# Mutating a minibinder against a MmyB-like domain

The target is the ligand-binding domain of a MmyB-like transcription regulator from Curtobacterium. The site is a helical surface mixing hydrophobic and charged side chains, which a 66-residue minibinder meets with its first and third helices. All structures and binding changes here are computed, not observed.

Target sequence: MPWDRTSDAAFDEQVGSLPDATIVIDRYLDIVAANPLAEALSGALTVGSNLARSMFLDPVLHVTVDDWEHHAAVTVAALRGEVRAHPADRRYVDVVGELMTRSSWFVGDWVRTPLAVPPTSVIAFEHPTVGALTLRFVRLRRPSDEYVFVMWTGANRASIVALHQLSRLISQTPTSTTS

Starting binder: SISNIEIIKLLFPLIEEIIAKVGDMDDDDIEDLVDELTEQLGLEPTKDVKKFIRKLLKQIREGVRR

Modelled complex:
């Protein structure tokens, strides 16, 4: 099914209609759209964030994500694959340059033989509100292949229940404070 | 003076060649490559510039050897 290659507003509508936590990333791994459930999973999943920057520079992710080294390596493999697919695109140097300067983990992961980037995987982490989560996620590349949808679901019953709890909390939370 | 991010921007077109070469280099080879890259990129050969390039090359070598 071909999706429209339109503006960020169109992505906001598409992901907002999905029941599962979903983001859209571009080829630099910048988040260009995220639905409320995705944003509730992690501050790293907000529009304007970059998945590689968050993975390597956010100390909360390093502590809370189980098997962080593996997920960090896969993140670098994804970014390195995009750089190699677009050799004339110099915008990658901004994100790669910052990360090489600020993270020795990133340099190490960049230079190793890249792992395959699987279309589905599992990530486990500690969530500040609902506790331990084990989520399956899928990477869906659109027919235009510029953008990737990333969608999370519970990988076990406890995580499915925890996601439902988080979704209920989101729907009950009012916008902005009142006096 | 030039920032470390700007140094990496200049090195980036060479990065795949550097990765291919550095795994077999000893520390003397690394020092020779630091001098070569500094000259090739038109960088002022200050202590800070060389220190950063050396650190980066050694990190790349460690990563390749793992």
């Amino acid at each position: 099914m071909p999706w429209d290659r339109t503006s960020d507003a169109a992505f906001d509508e598409q992901v907002g209609s999905l029941p599962d936590a979903t983001i859209v990333i571009d080829r630099y791994l910048d988040i260009v759209a995220a639905n409320p459930l995705a944003e509730a999973l992690s501050g790293a999943l907000t529009v304007g964030s970059n998945l590689a920057r968050s993975m390597f520079l956010d100390p909360v992710l390093h502590v809370t994500v189980d098997d962080w080294e593996h997920h960090a390596a896969v993140t670098v493999a994804a970014l390195r694959g995009e750089v190699r697919a677009h050799p004339a695109d110099r915008r990658y140097v901004d994100v790669v340059g910052e990360l090489m300067t600020r993270s020795s983990w990133f340099v190490g992961d960049w230079v190793r033989t890249p792992l395959a980037v699987p279309p589905t995987s599992v990530i486990a982490f500690e969530h500040p509100t609902v506790g331990a989560l084990t989520l399956r996620f899928v990477r869906l590349r659109r027919p235009s292949d510029e953008y990737v949808f990333v969608m999370w679901t519970g990988a076990n019953r406890a995580s499915i229940v925890a996601l439902h709890q988080l979704s209920r909390l989101i729907s009950q939370t009012p916008t902005s404070t009142t006096s | 003076s030039i920032s470390n991010i700007e140094i990496i921007k200049l090195l980036f077109p060479l990065i795949e060649e550097i990765i291919a070469k550095v795994g077999d280099m000893d520390d003397d080879d690394i020092e020779d490559l630091v001098d070569e890259l500094t000259e090739q990129l038109g960088l002022e050969p200050t202590k800070d510039v060389k220190k950063f390039i050396r650190k980066l090359l050694k990190q790349i070598r460690e990563g390749v050897r793992r």

Each mutant is compared with the template, the best design so far. Mutations are always in the binder.

## Ile19 to Tyr, Gln59 to Arg

Ile19 rests on target Val111, and Gln59 on target Val107. How do these mutations affect the bound state?

Prediction: It is greatly destabilised, with no reliable pose. Either larger side chain might crowd its valine partner.

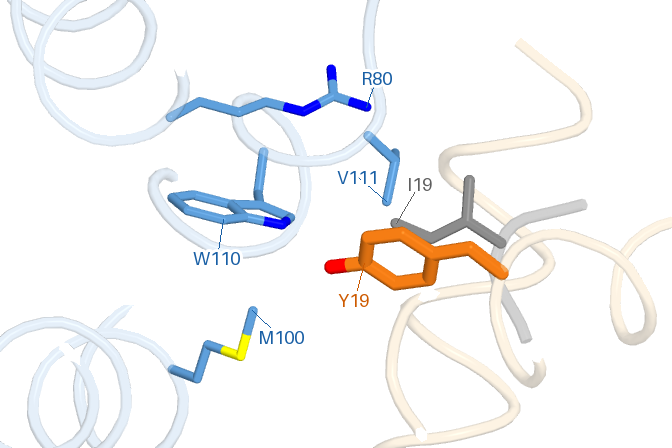
Ile19 to Tyr near target Arg80, Met100, Trp110 and Val111, with the old side chain gray, the new orange and target residues blue. Each close-up shows one of several predicted models, with close polar atoms joined by dashes; the text goes by what most predictions agree on, which may be fewer bonds.

## Phe12 to Gln

Phe12 sits among target Val83, Val93, Val96 and Trp110. Briefly: what does glutamine do to binding?

Prediction: Impairs it severely, leaving the placement uncertain. A polar amide is probably a poor substitute for a ring in this hydrophobic pocket.

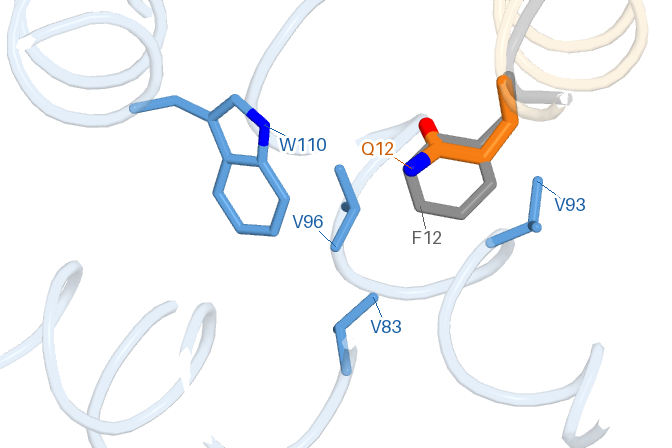
Phe12 to Gln, overlaid on the template pose, with target Val83, Val93, Val96 and Trp110.

## Glu16 to Trp

Glu16 forms salt bridges with target Arg80 and Arg84. May I ask whether tryptophan is bad news for binding?

Prediction: Yes, very bad, and no dependable complex emerges. Tryptophan cannot form those bridges, and its bulk may also interfere.

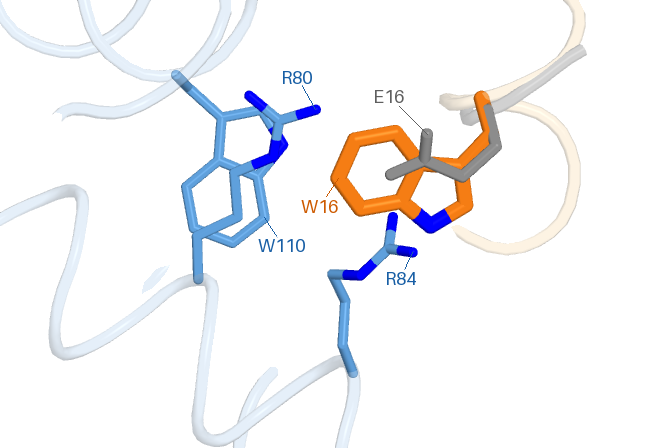
Glu16 to Trp beside target Arg80, Arg84 and Trp110.

## Ile5 to Thr, Gln59 to Lys

Ile5 lies against target Glu98, and Gln59 against target Val107. Do these mutations tighten or loosen the modelled complex?

Prediction: They loosen it, and the pose becomes doubtful. Threonine offers less nonpolar surface, though this pair alone cannot assign the blame.

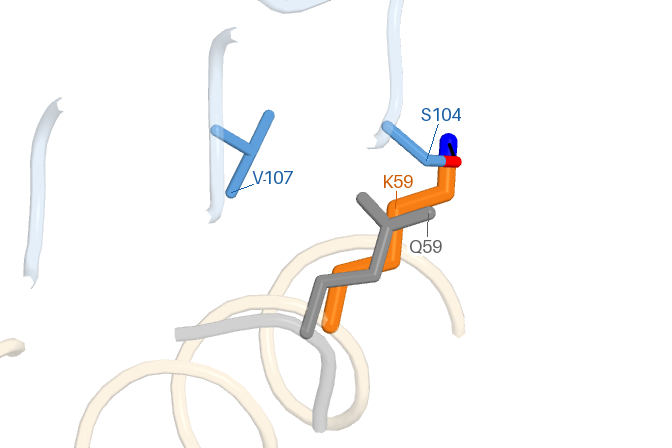
Gln59 to Lys beside target Ser104 and Val107.

## Ile19 to Phe, Phe52 to Asn

Ile19 contacts target Val111, while Phe52 only grazes target Thr101. What is the impact on the bound state?

Prediction: It is destabilised, with no trustworthy pose. A ring may again fit poorly at 19, or losing Phe52 may weaken the binder's own packing.

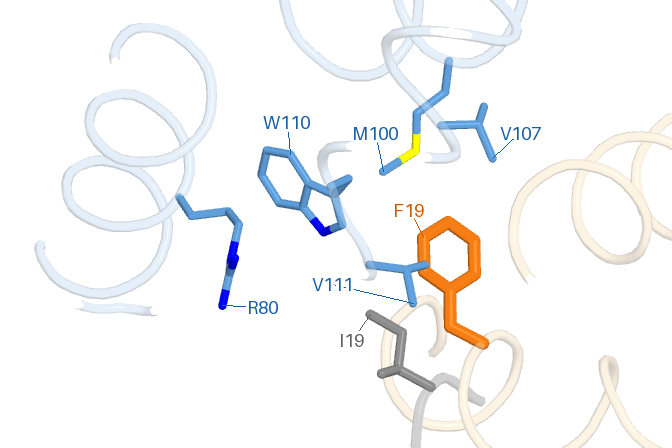
Ile19 to Phe near target Arg80, Met100, Val107, Trp110 and Val111.

## Ile8 to Met

Ile8 lies across target Gly97, Met100 and Thr101. In short: methionine and binding?

Prediction: Improves it greatly, and this mutant becomes the template. Met8 keeps Gly97 and Met100 but leaves Thr101, while binder Phe12 and Ile15 gain contact with Met100. The flexible, unbranched side chain probably lets helix 1 settle closer.

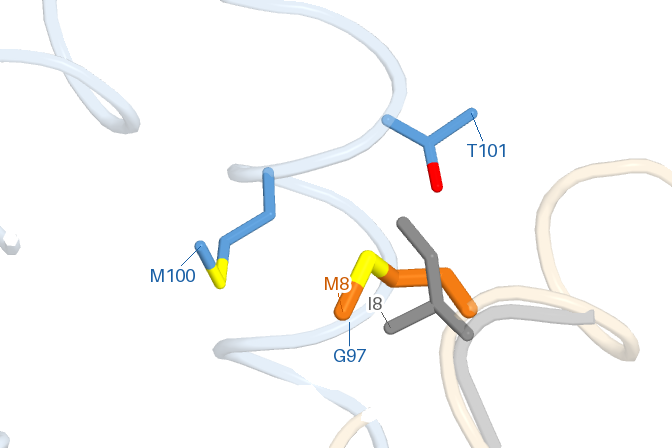
Ile8 to Met with target Gly97, Met100 and Thr101.

## Phe12 to Gln, Leu56 to Phe

Phe12 now touches target Met100 as well as its pocket, and Leu56 meets target Val107. Are these mutations bad news for binding?

Prediction: Yes, the loss is large and the pose unresolved. Gln12 alone was very damaging earlier, so little can be learned about Phe56.

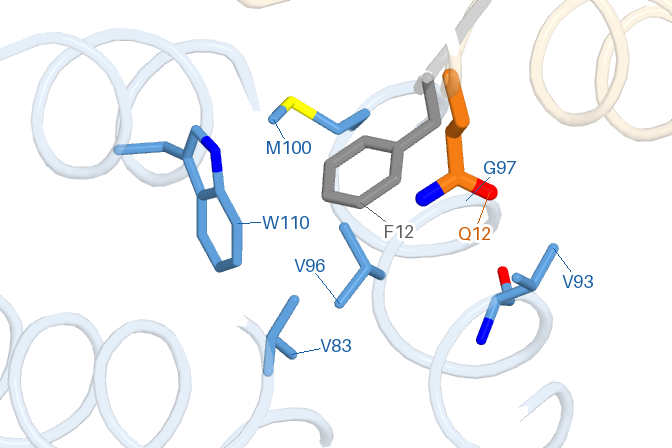
Phe12 to Gln among target Val83, Val93, Val96, Met100 and Trp110.

## Asn4 to Asp

Asn4 just brushes target Thr101. Does aspartate tighten or loosen the modelled complex?

Prediction: It loosens it. Asp4 still brushes Thr101, but binder Leu56 loses target Val107. Repulsion from target Glu98 is conceivable, though the contacts show no direct cause.

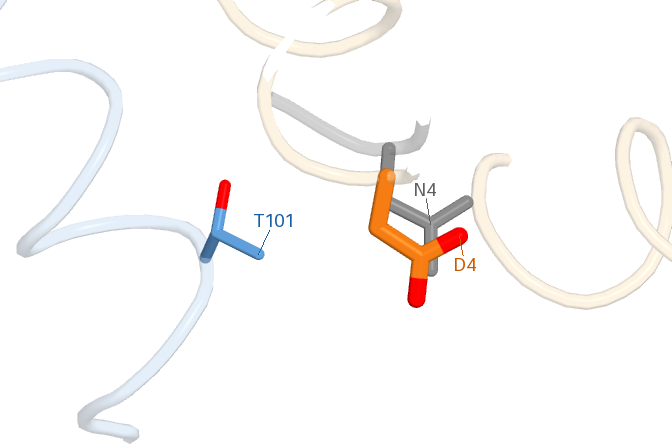
Asn4 to Asp beside target Thr101.

## Ile15 to Tyr

Ile15 leans on target Met100. How would you characterise tyrosine's effect on the bound state?

Prediction: It is strongly destabilised, and the binder cannot be placed reliably. The ring is probably too large for the space beside Met100.

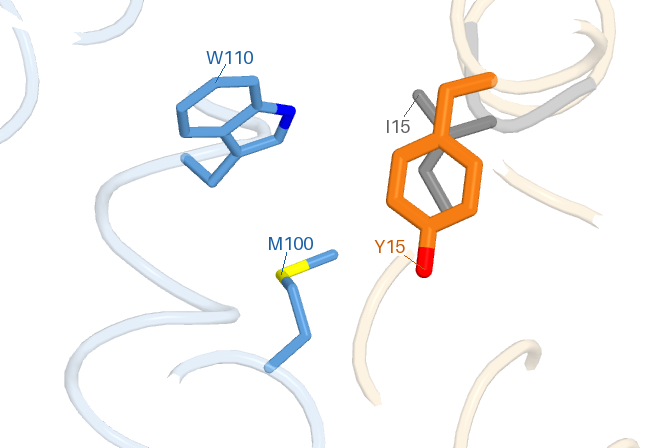
Ile15 to Tyr with target Met100 and Trp110.

## Phe52 to His, Ile60 to Phe

Phe52 now rests on target Thr101, and Ile60 on target Val111. Briefly: these mutations and binding?

Prediction: They impair it. His52 has no lasting target contact, and Phe60 moves to Met100 and Val107. Binder Leu56 gains Thr101, and Gln59 hydrogen-bonds to the backbone of Met100 and Thr101. However, Phe12 loses Met100 and Trp110, and Glu16 its Arg80 salt bridge. The binder appears to shift, favouring helix 3 at the expense of helix 1.

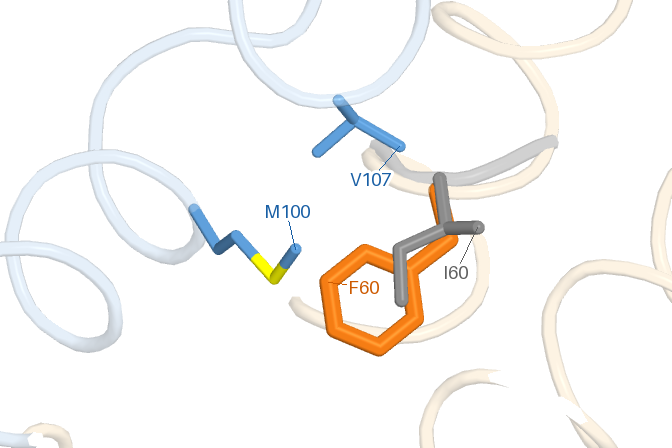
Ile60 to Phe with target Met100 and Val107, the old binder overlaid on the new pose.

## Asp26 to Ser, Gly63 to Asp

Asp26, in a loop, has no stable target contact, and Gly63 skims target Val111 and Arg112. Is this pair bad news for binding?

Prediction: No, it is good news, and both mutations join the template. Ser26 still has no steady partner, while Asp63 nestles against Gly108 and Val111. Binder Gln59 gains a hydrogen bond to the backbone of target Ser104, though Arg66 stops packing against target Arg112. Replacing glycine may fill a gap and steady helix 3, but neither mutation is tested alone.

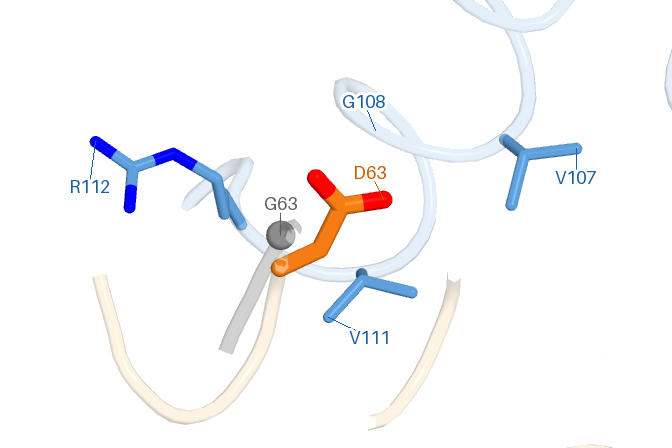
Gly63 to Asp with target Val107, Gly108, Val111 and Arg112.

## Met8 to Ile, Ile60 to Ala

Met8 covers target Gly97 and Met100, and Ile60 meets target Val111. Do these mutations tighten or loosen the modelled complex?

Prediction: They loosen it greatly, leaving no credible pose. Restoring isoleucine presumably undoes the earlier gain, and alanine may leave a cavity beside Val111.

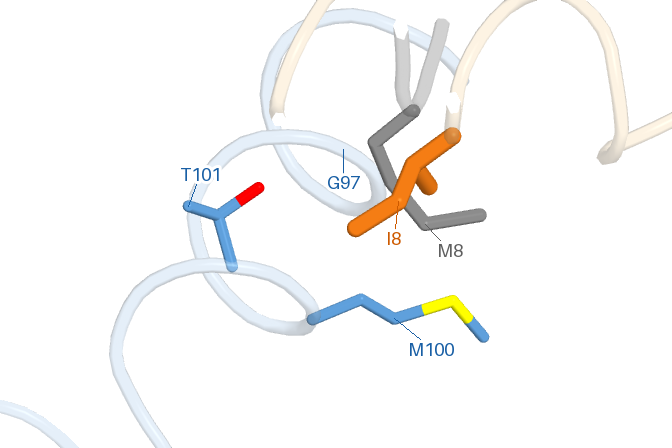
Met8 to Ile with target Gly97, Met100 and Thr101.

## Ile15 to Val, Ile19 to Leu

Ile15 touches target Met100, and Ile19 target Val111. What happens to the bound state?

Prediction: It is greatly destabilised. Leu19 keeps Val111, but Val15 scarcely reaches Met100 and Trp110. Valine may be too short where tyrosine seemed too large, although leucine's different shape could contribute.

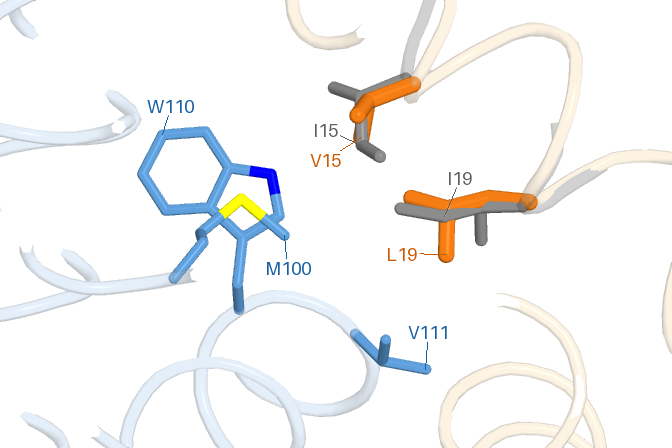
Ile15 to Val and Ile19 to Leu with target Met100, Trp110 and Val111.

## Met8 to Arg, Arg66 to Asp

Met8 lies on target Gly97 and Met100, while Arg66 sits near the like charge of target Arg112. In brief: the effect on binding?

Prediction: Severe impairment, with an uncertain pose. Burying a charge at 8 plausibly outweighs any relief of repulsion at 66.

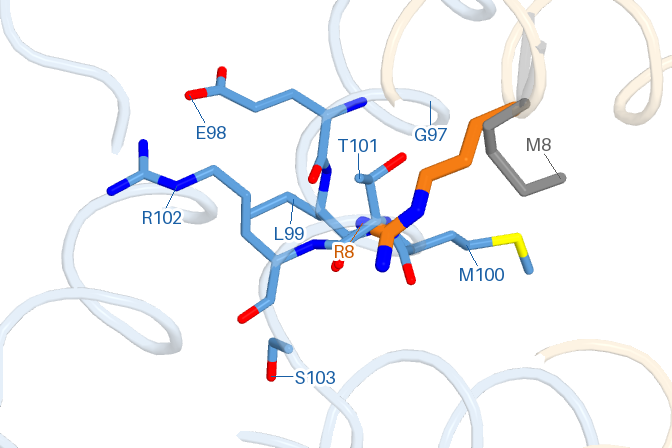
Met8 to Arg, overlaid on the template pose, beside target Gly97 through Ser103.

## Asn4 to Asp in the current template

Asn4 still only grazes target Thr101. May I ask whether aspartate is bad news here?

Prediction: Yes, very bad, and this time no convincing pose remains. So faint a contact does not explain the loss, but both templates disfavour the acid.

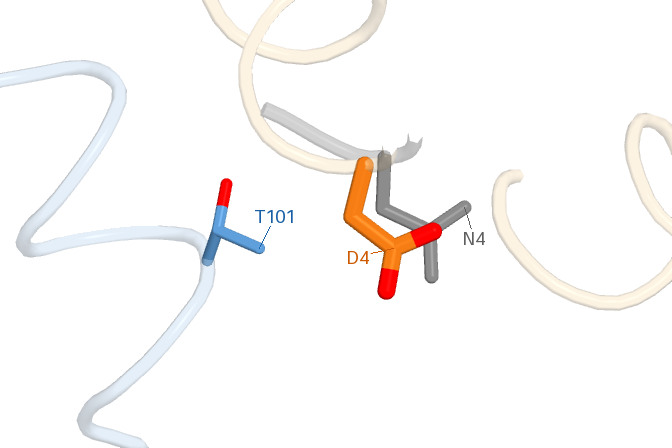
Asn4 to Asp, overlaid on the template pose, beside target Thr101.

## Gln59 to Lys

Gln59 lies against target Ser104 and Val107 and hydrogen-bonds to the Ser104 backbone. Does lysine tighten or loosen the modelled complex?

Prediction: Neither; binding is about the same, and the template keeps glutamine. Lys59 preserves all these contacts, probably because it too has a long chain ending in a hydrogen-bond donor. This points to Thr5 in the earlier pairing, although that template differed.

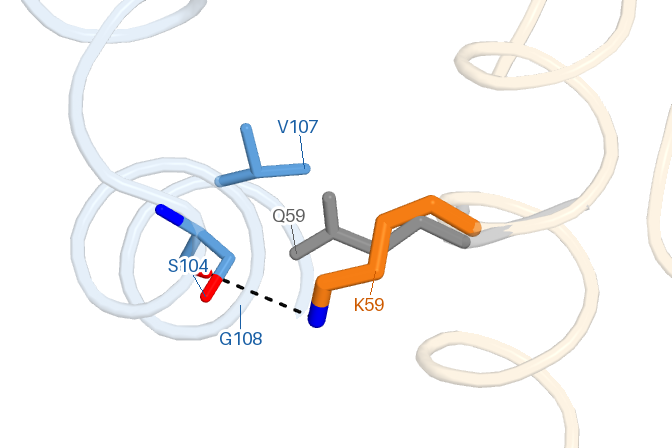
Gln59 to Lys with target Ser104, Val107 and Gly108.

## Glu16 to Pro, Ile19 to Thr

Glu16 pairs with target Arg80 and hydrogen-bonds to target Trp110, while Ile19 touches target Val111. How does the bound state respond?

Prediction: It is strongly destabilised, with no secure placement. Proline removes the charge and may kink helix 1, and threonine offers Val111 less hydrophobic surface.

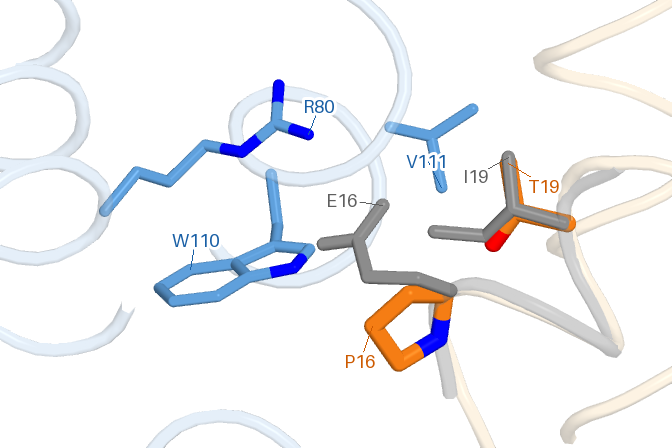
Glu16 to Pro and Ile19 to Thr, overlaid on the template pose, with target Arg80, Trp110 and Val111.

## What this target wants

The best design carries Ile8 to Met, Asp26 to Ser and Gly63 to Asp. It is predicted to bind far better than the start, with a confidently modelled interface.

Final binder: SISNIEIMKLLFPLIEEIIAKVGDMSDDDIEDLVDELTEQLGLEPTKDVKKFIRKLLKQIREDVRR

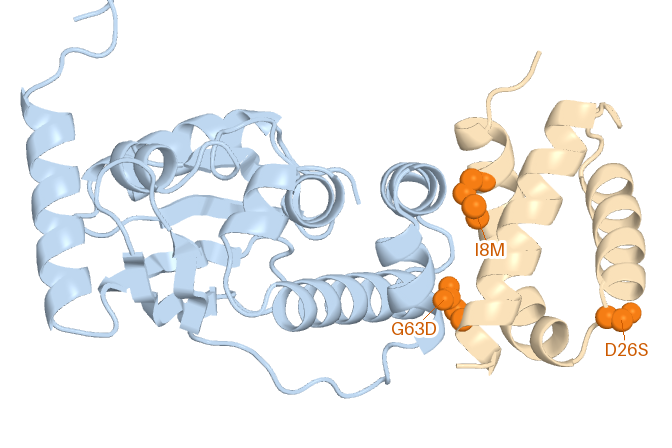
The final complex, with the target pale blue, the binder pale orange and side chains that differ from the start as orange spheres.

On binder helix 1, the predictions favour flexible methionine at 8 against target Gly97 and Met100, phenylalanine at 12 in the pocket of valines and Trp110, and an acid at 16 facing Arg80. They also favour keeping isoleucine at 5, 15 and 19, though only 15 is changed alone. Binder Lys9 forms a salt bridge with target Asp94, but its importance is untested.

On helix 3, the favoured design sets hydrophobic Phe52, Leu56, Ile60 and Val64 along target Thr101, Val107 and Val111. Position 59 accepts glutamine or lysine as a donor to the Ser104 backbone, and aspartate at 63, introduced with Ser26, packs against Gly108 and Val111.

The predictions disfavour an acid at 4, glutamine at 12, and bulky rings at 15 or 16. On the weaker evidence of paired mutations, they also discourage a charge at 8, proline at 16, and either rings or smaller side chains at 19 and 60.